The target is Sda from Radiobacillus, an inhibitor of a sporulation histidine kinase; the sequence may be one domain of it. The site is largely helical, with an aromatic surface bordered by loops and acidic side chains.

Target sequence: MNPTTFYRDLPLEFLGVFYYYVFEKFEEYISPDDYLIEIRIMESVALDRGVSPSDLYEIGRDISLSARIGMVD

Starting nanobody (VHH): QVQLQESGGGLVQAGGSLRLSCAASGTISSFSIMGWYRQAPGKEREFVAAILNDRLTSYADSVKGRFTISRDNAKNTVYLQMNSLKPEDTAVYYCAVLTRDSVTGRWFDYWGQGTQVTVSS

Folding the sequences together gives this model.
Amino acid sequence: MNPTTFYRDLPLEFLGVFYYYVFEKFEEYISPDDYLIEIRIMESVALDRGVSPSDLYEIGRDISLSARIGMVD
Amino acid sequence: QVQLQESGGGLVQAGGSLRLSCAASGTISSFSIMGWYRQAPGKEREFVAAILNDRLTSYADSVKGRFTISRDNAKNTVYLQMNSLKPEDTAVYYCAVLTRDSVTGRWFDYWGQGTQVTVSS
């Protein structure tokens, strides 16, 4: 099963946090194409919900920093 | 590769409680989402609850205040405590995980086979 199905039903705040994390971890991808595919899937899901990529990024960044997700421990 | 096994489903009377468990085998990345979805016959699958690591939770409006998601990262297990159950909660409940493959760096979703929850009036 591909991640598109998972992302489609994911709450917006979780999609944003995941998008922010993937966007900031580009260098950890083995292939630039795999990174771009992942990014474009999440952006498409956000656009279907009326949320721009820049807004999605900001939502994820704000939540991640305030909750210390991905930076704690 | 991750395999998911749900347990804890069954038949319960309205107003009752059930606790679902989902154990993941294999490696789950430290940054991951585990959650629960459900599907009633003839309906589309719907989101129930999700937890990011052990910190951020989200719930569908229809279950807020009645269901609680939690996660034991040492056991790679996610739980759904379902209280004040109603007949409309009747569905097959699916565990899902979104995790990163350490070799490719790509993200994959994994799904359990589902466990039936039936709430009688």
């Amino acid at each position: 099963m591909n991640p598109t199905t998972f992302y489609r039903d994911l709450p917006l705040e979780f999609l944003g946090v995941f998008y922010y994390y993937v966007f900031e971890k580009f260098e950890e991808y083995i292939s630039p194409d795999d990174y771009l595919i992942e990014i474009r899937i999440m952006e498409s899901v956000a656009l279907d919900r009326g949320v721009s990529p820049s807004d999605l990024y900001e939502i994820g960044r704000d939540i991640s920093l305030s909750a210390r997700i991905g930076m704690v421990d | 590769q991750v395999q998911l096994q749900e347990s804890g489903g069954g038949l319960v009377q309205a107003g009752g409680s059930l606790r679902l468990s989902c154990a993941a085998s294999g490696t789950i990345s430290s940054f991951s989402i585990m959650g629960w979805y459900r599907q009633a016959p003839g309906k589309e699958r719907e989101f129930v609850a999700a937890i990011l690591n052990d910190r951020l939770t989200s719930y569908a409006d229809s279950v807020k205040g009645r269901f609680t998601i939690s996660r034991d990262n040492a056991k790679n297990t996610v739980y759904l405590q379902m209280n004040s159950l109603k007949p409309e909660d009747t569905a097959v409940y699916y565990c899902a995980v979104l995790t990163r493959d350490s070799v490719t760096g790509r993200w994959f979703d994994y799904w359990g086979q589902g466990t039936q929850v039936t709430v009688s009036s």

Numbering is sequential along each chain, not by an antibody scheme. Both the complexes and the binding outcomes are computed predictions, with nothing measured.

At the start, the binder's CDR1 and CDR2 gather around target F14, its framework meets target F6, D9 and P11, and its CDR3 stretches from target M1 to E38. Each mutant is built from and compared with the current lead, initially this nanobody. Replacements are always in the binder and carry forward only when a mutant becomes the lead.

Q: What does R106Q do in CDR3?

A: It is predicted to be harmless, and the lead is unchanged. Glutamine trades arginine's salt bridge with target D34 for a hydrogen bond to the same residue. A neutral polar partner seems sufficient here.

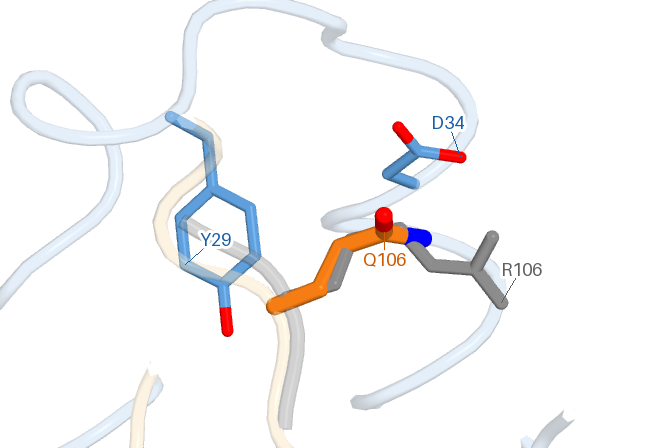
R106Q near target Y29 and D34, with the old side chain gray, the new one orange and target residues blue. These views use one predicted model apiece and draw its polar contacts as dashes; some don't hold up in repeat predictions, and the text doesn't count them.

Q: What about W107F, one position along?

A: The modelled interaction gets stronger, making this the current lead. Phenylalanine keeps tryptophan's contacts with target F18, Y21, V22 and E38. The hydrogen bond to target Y29 goes, while a backbone hydrogen bond to E38 appears. Binder G105 now bonds to target Y29, and binder R106 reaches target I37 but loses its D34 salt bridge. The smaller ring may let the loop settle more comfortably.

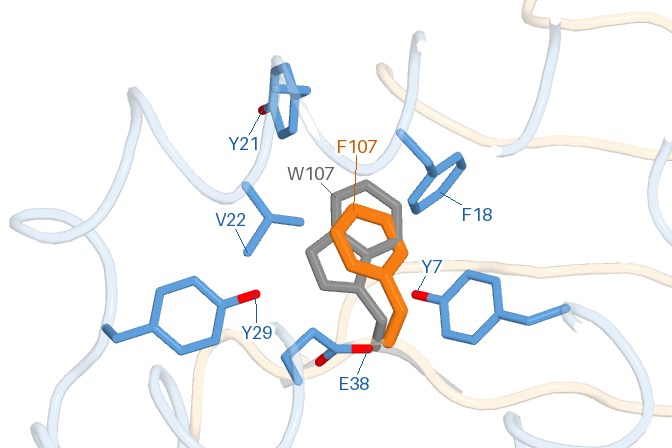
W107F among target F18, Y21, V22, Y29 and E38.

Q: How does R100Y fare in CDR3?

A: This replacement is predicted to be harmful. Arginine forms a salt bridge with target E28 and a hydrogen bond to its backbone, whereas tyrosine rests against target Y29. A ring contact apparently cannot substitute for arginine's long, polar reach.

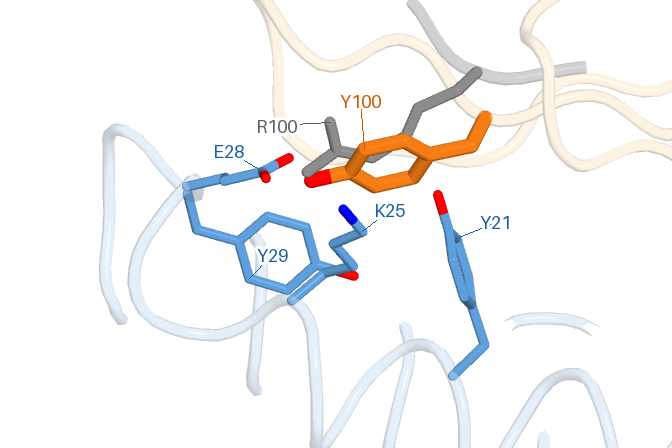
R100Y beside target Y21, K25, E28 and Y29.

Q: What follows from I51W/G105Q/R106Y/F107L?

A: The modelled interaction gets weaker. In CDR3, L107 touches target Y7 and F18 but gives up Y21, V22 and E38. Binder Y106 only grazes target D34, although Q105 gains a hydrogen bond to target Y21. CDR2 position 51 stays marginal. Thinner CDR3 packing is a plausible cause, but no replacement is isolated.

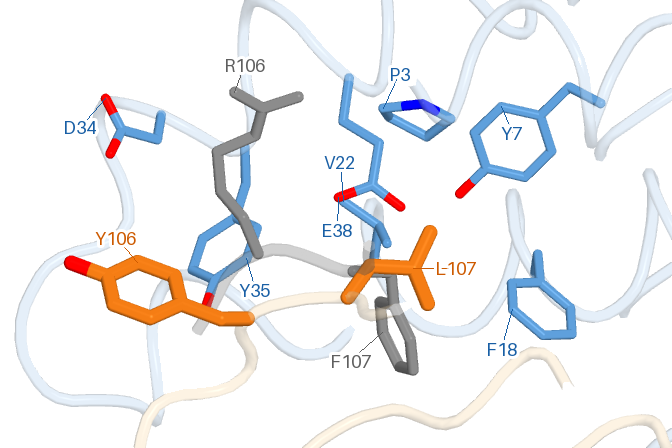
F107L and R106Y with target Y7, F18, V22, D34 and E38.

Q: What is the effect of S58G in CDR2?

A: The prediction is that it is harmless, and the lead stays. Serine lies against target P11 and F14, while glycine only brushes F14. Framework Y37 gains a hydrogen bond to the backbone of target F6, so small adjustments may offset the missing side chain.

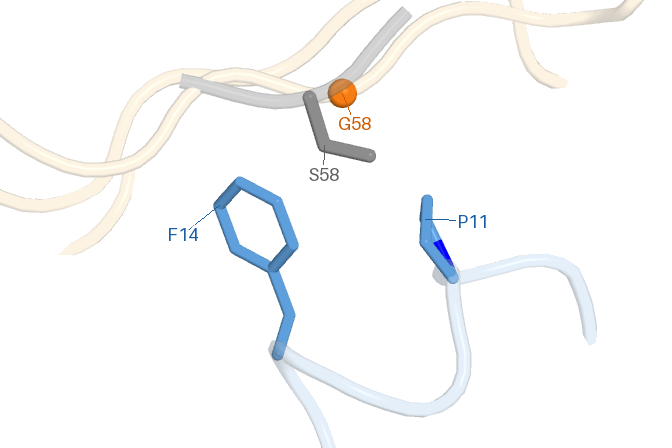
S58G next to target P11 and F14.

Q: How does L56I/T57S/S58D/R100I compare?

A: The modelled interaction gets much weaker. In CDR2, I56 loses leucine's contact with target I63, position 57 remains peripheral, and D58 puts a negative charge near target E13. In CDR3, I100 touches target Y21 instead of bonding to E28. Repulsion and lost polar bonds could both contribute.

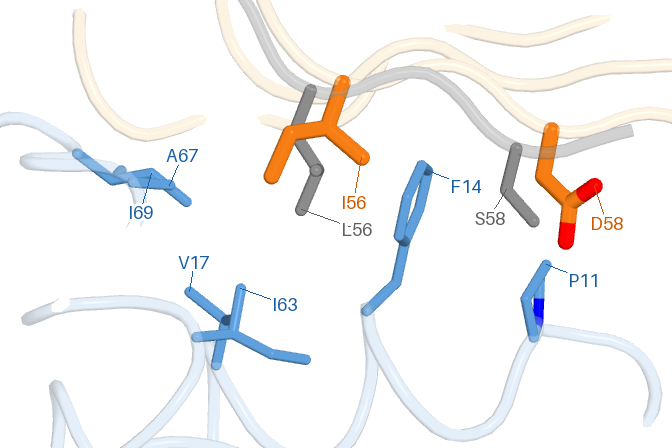
L56I and S58D with target P11, F14, I63 and I69.

Q: What happens with T57P/V103P/F108I/D109P?

A: The set is predicted to be harmless and is not carried forward. Binder positions 57 and 103 only skim target F14 and I30, before and after. At the end of CDR3, I108 lets go of target M1, while P109 keeps aspartate's contacts with target P3 and F6. These edge positions appear tolerant, even of rigid proline.

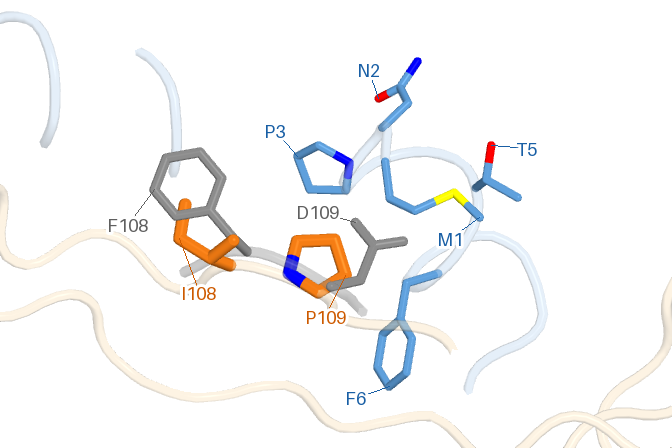
D109P and F108I near target M1, P3 and F6.

Q: What comes of F31L/L56F/S58G/F108V?

A: This mutant is predicted to be helpful and becomes the current lead. In CDR2, F56 adds target V17 to leucine's contacts with F14, I63 and I69. In CDR1, L31 keeps target F18 and Y21 but releases I69. Binder G58 and V108 make little contact, while framework F47 gains target D9 and L10. The broader ring at 56 may cover the hydrophobic patch better, though it is never tested alone.

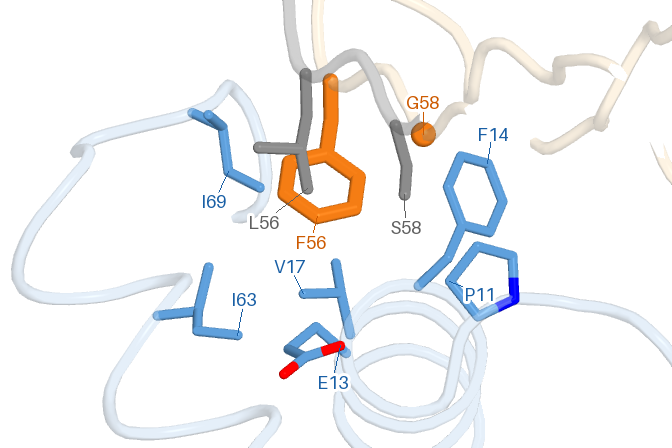
L56F and S58G with target P11, F14, V17, I63 and I69.

Q: Where does A50L/A96N/G105K/R106E lead?

A: The predicted effect is very harmful, and the binder cannot be placed reliably. In the lead, A50 in CDR2 and A96 in CDR3 sit against target F14 and F6, where larger side chains may not fit. G105K adds bulk near target Y29, and R106E puts an acid where arginine pairs with target D34. Crowding and repulsion are possible causes, but there are no dependable new contacts to check.

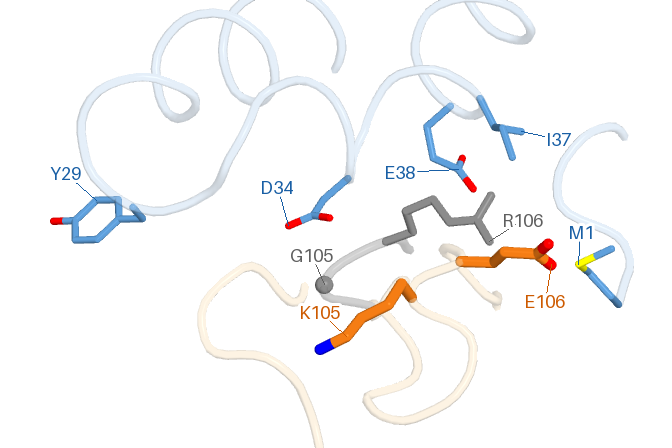
R106E and G105K with target Y29, D34, I37 and E38.

Q: What does I33V do in CDR1?

A: It makes the modelled interaction weaker. Valine touches target F6, F14 and F18 just as isoleucine does, so the list of partners does not explain the loss. With one less carbon, it may fill the space among these rings less snugly.

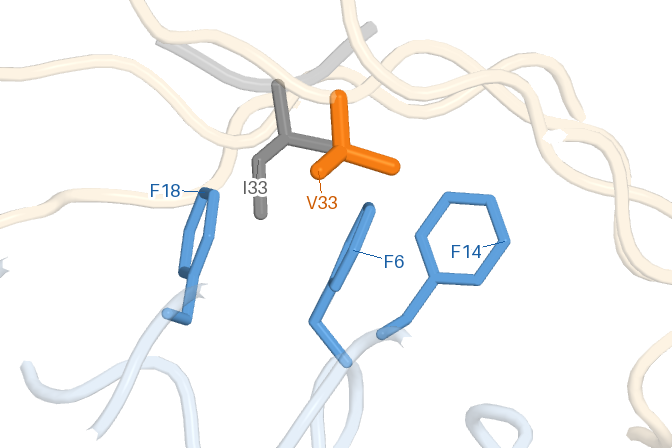
I33V among target F6, F14 and F18.

Q: And I33H/I51P/F107M/D109Q?

A: The combination is predicted to be very harmful, with no trustworthy arrangement of the complex. Histidine brings polarity to the binder position facing target F6, F14 and F18, and methionine replaces the ring that meets target F18 and E38. Proline might also distort CDR2, while position 109 has already tolerated a change. The causes cannot be separated.

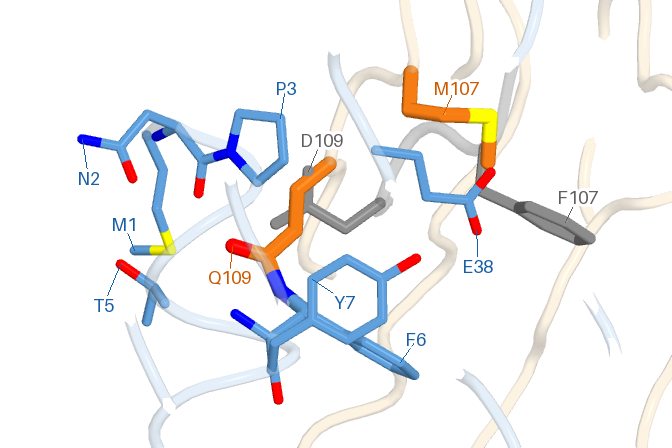
D109Q and F107M with target P3, F6, Y7 and E38.

Q: How does CDR3 respond to L98G/V103Y/R106H/F107M?

A: The modelled interaction gets weaker. Glycine gives up most of leucine's contact with target P3, F6, Y7 and F18. Binder Y103 and H106 find no lasting partner, so arginine's salt bridge to target D34 is gone. Binder M107 leaves target F18 for P3, Y7 and I41, keeping E38. Reduced coverage of the aromatic surface probably contributes.

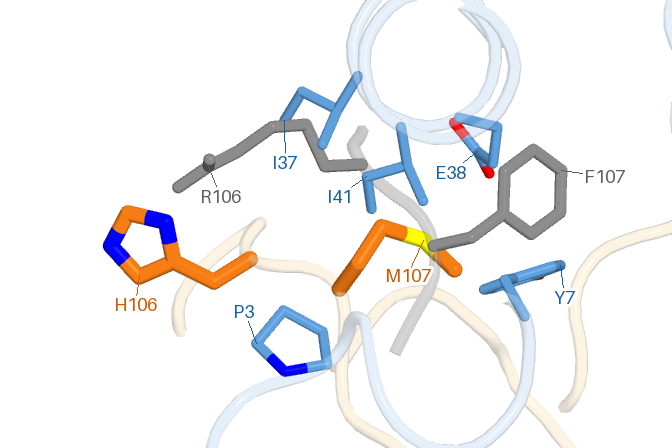
F107M and R106H with target P3, Y7, I37, E38 and I41, the old binder laid onto the new pose.

Q: What is the result of I51Y/L52F/Y59F/F107S?

A: The modelled interaction becomes much weaker. In CDR2, F52 adds target V17 and Y21 to leucine's F14 and F18, while positions 51 and 59 contribute little. Binder S107 hydrogen-bonds to target Y7 and E38 but abandons F18, which binder L31 also loses. The new contacts may not repay the lost burial of F18, although crowding in CDR2 is also possible.

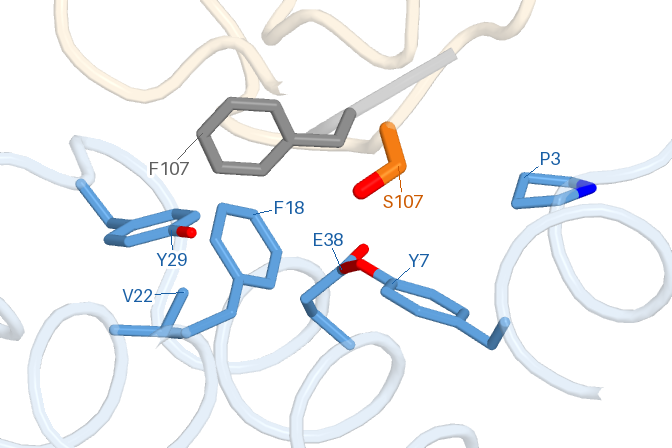
F107S with target Y7, F18, V22 and E38.

Q: What does D109A change at the end of CDR3?

A: It is predicted to be harmless, leaving the lead in place. Alanine keeps target F6, loses P3 and forms a backbone-to-backbone hydrogen bond with M1. As the earlier proline suggests, the acid seems dispensable.

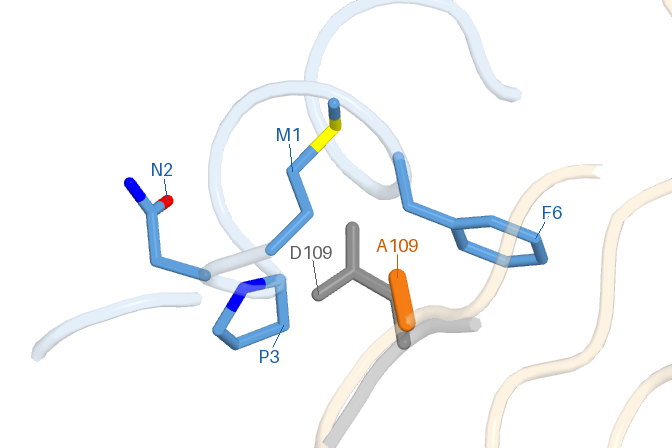
D109A beside target M1, P3 and F6.

Q: How does A50E/F56I/G58S/V108E turn out?

A: It is predicted to be very harmful, and no convincing binding pose emerges. A50E introduces a charge where the lead meets target F14, and F56I removes the ring covering target F14, V17, I63 and I69. G58S restores a previously tolerated serine, and position 108 is peripheral. Burying glutamate at 50 is a likely but unproven cost.

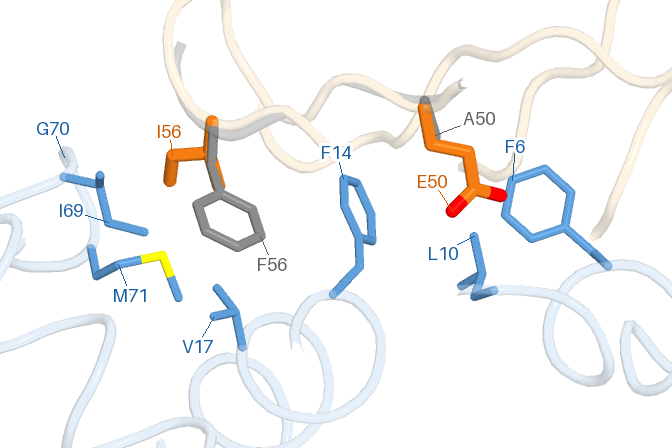
F56I and A50E with target L10, F14, V17 and I69, the variant laid onto the earlier design's pose.

Q: What about T57E in CDR2?

A: The modelled interaction is essentially unchanged, and the lead stays. Both side chains make only glancing contact with target F14, so the new charge can probably remain in solvent.

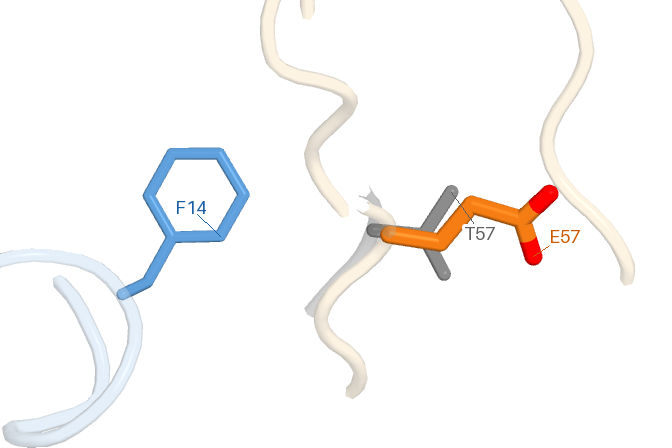
T57E near target F14.

Q: What does I33Y/G58V/L98F/G105Y bring?

A: The modelled interaction is far weaker, and the binder's placement is uncertain. All the replacements add bulk. In the lead, I33 and L98 already sit against target F6 and F18, so rings may overfill that space. Replacing glycines could also strain CDR2 and CDR3.

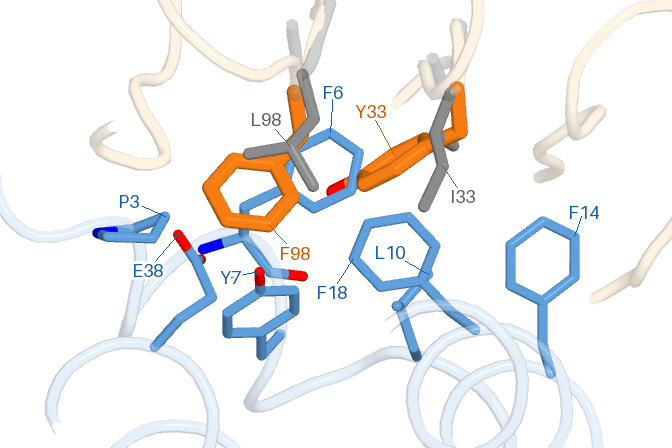
L98F and I33Y with target F6, Y7, F14 and F18, the variant laid onto the earlier design's pose.

Q: What happens with S32N/D54S/R55G/V103S?

A: The mutant is predicted to be helpful and takes over as the current lead. Positions 32 in CDR1 and 54 and 55 in CDR2 have no persistent target contact before or after, and 103 still only grazes target I30. Elsewhere, binder T104 gains a backbone-to-backbone hydrogen bond with target I30, and binder R100 trades its E28 salt bridge for a hydrogen bond to target Y29. The benefit may come indirectly from loop shape, with no single replacement identifiable as its source.

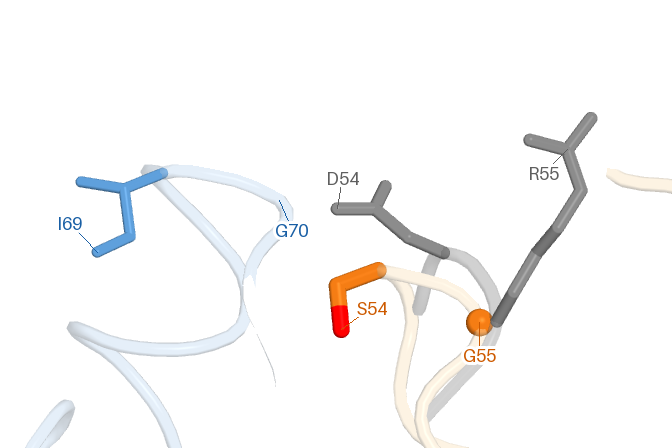
R55G and D54S with target I69 and G70.

Q: How does R100N fare in CDR3?

A: This replacement is predicted to be harmful. Asparagine touches target F26 instead of E28 and Y29, and the bond between binder T104 and target I30 disappears. As with tyrosine and isoleucine, arginine's combination of length and hydrogen bonding seems to be what is missing.

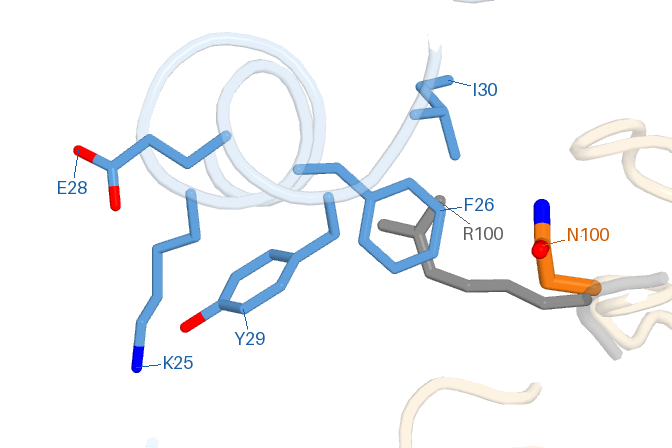
R100N with target F26, E28, Y29 and I30.

The best design overall carries F31L/S32N/D54S/R55G/L56F/S58G/V103S/W107F/F108V. Its modelled interaction is much stronger than that of the starting nanobody, and its interface is predicted with confidence.

Final sequence: QVQLQESGGGLVQAGGSLRLSCAASGTISSLNIMGWYRQAPGKEREFVAAILNSGFTGYADSVKGRFTISRDNAKNTVYLQMNSLKPEDTAVYYCAVLTRDSSTGRFVDYWGQGTQVTVSS

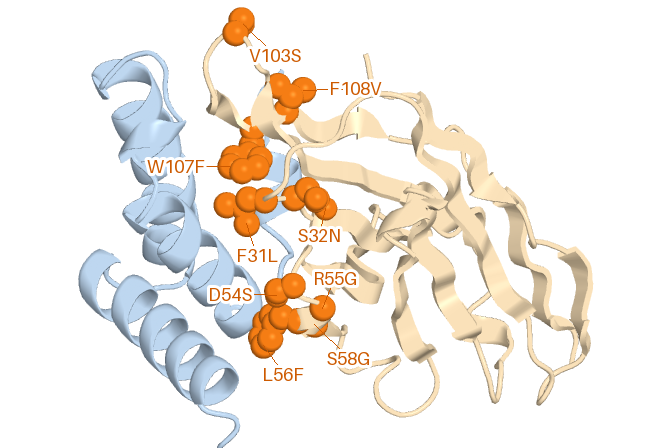
The whole final complex, with the target pale blue, the binder pale orange and side chains that differ from the start as orange spheres.

Against this target, the predictions favor closely fitted hydrophobic side chains over target F6, F14 and F18. Single replacements support isoleucine over valine at binder position 33, and phenylalanine over tryptophan at 107. Combined mutants suggest, less firmly, leucine at 98, small residues at 50 and 96, and phenylalanine at 56 facing target V17 and I63. Binder L31 and L52 and framework Y37, F47 and W111 complete this surface.

At the polar rim, the predictions favor arginine at binder position 100, reaching target E28 and Y29, and a hydrogen-bonding side chain such as arginine or glutamine at 106, facing target D34. Binder positions 57 and 109 leave room for variation. The predictions argue against extra bulk, polarity or cavities in the hydrophobic center, and against acids facing target E13 or D34, although most of these warnings come from mutants with several replacements.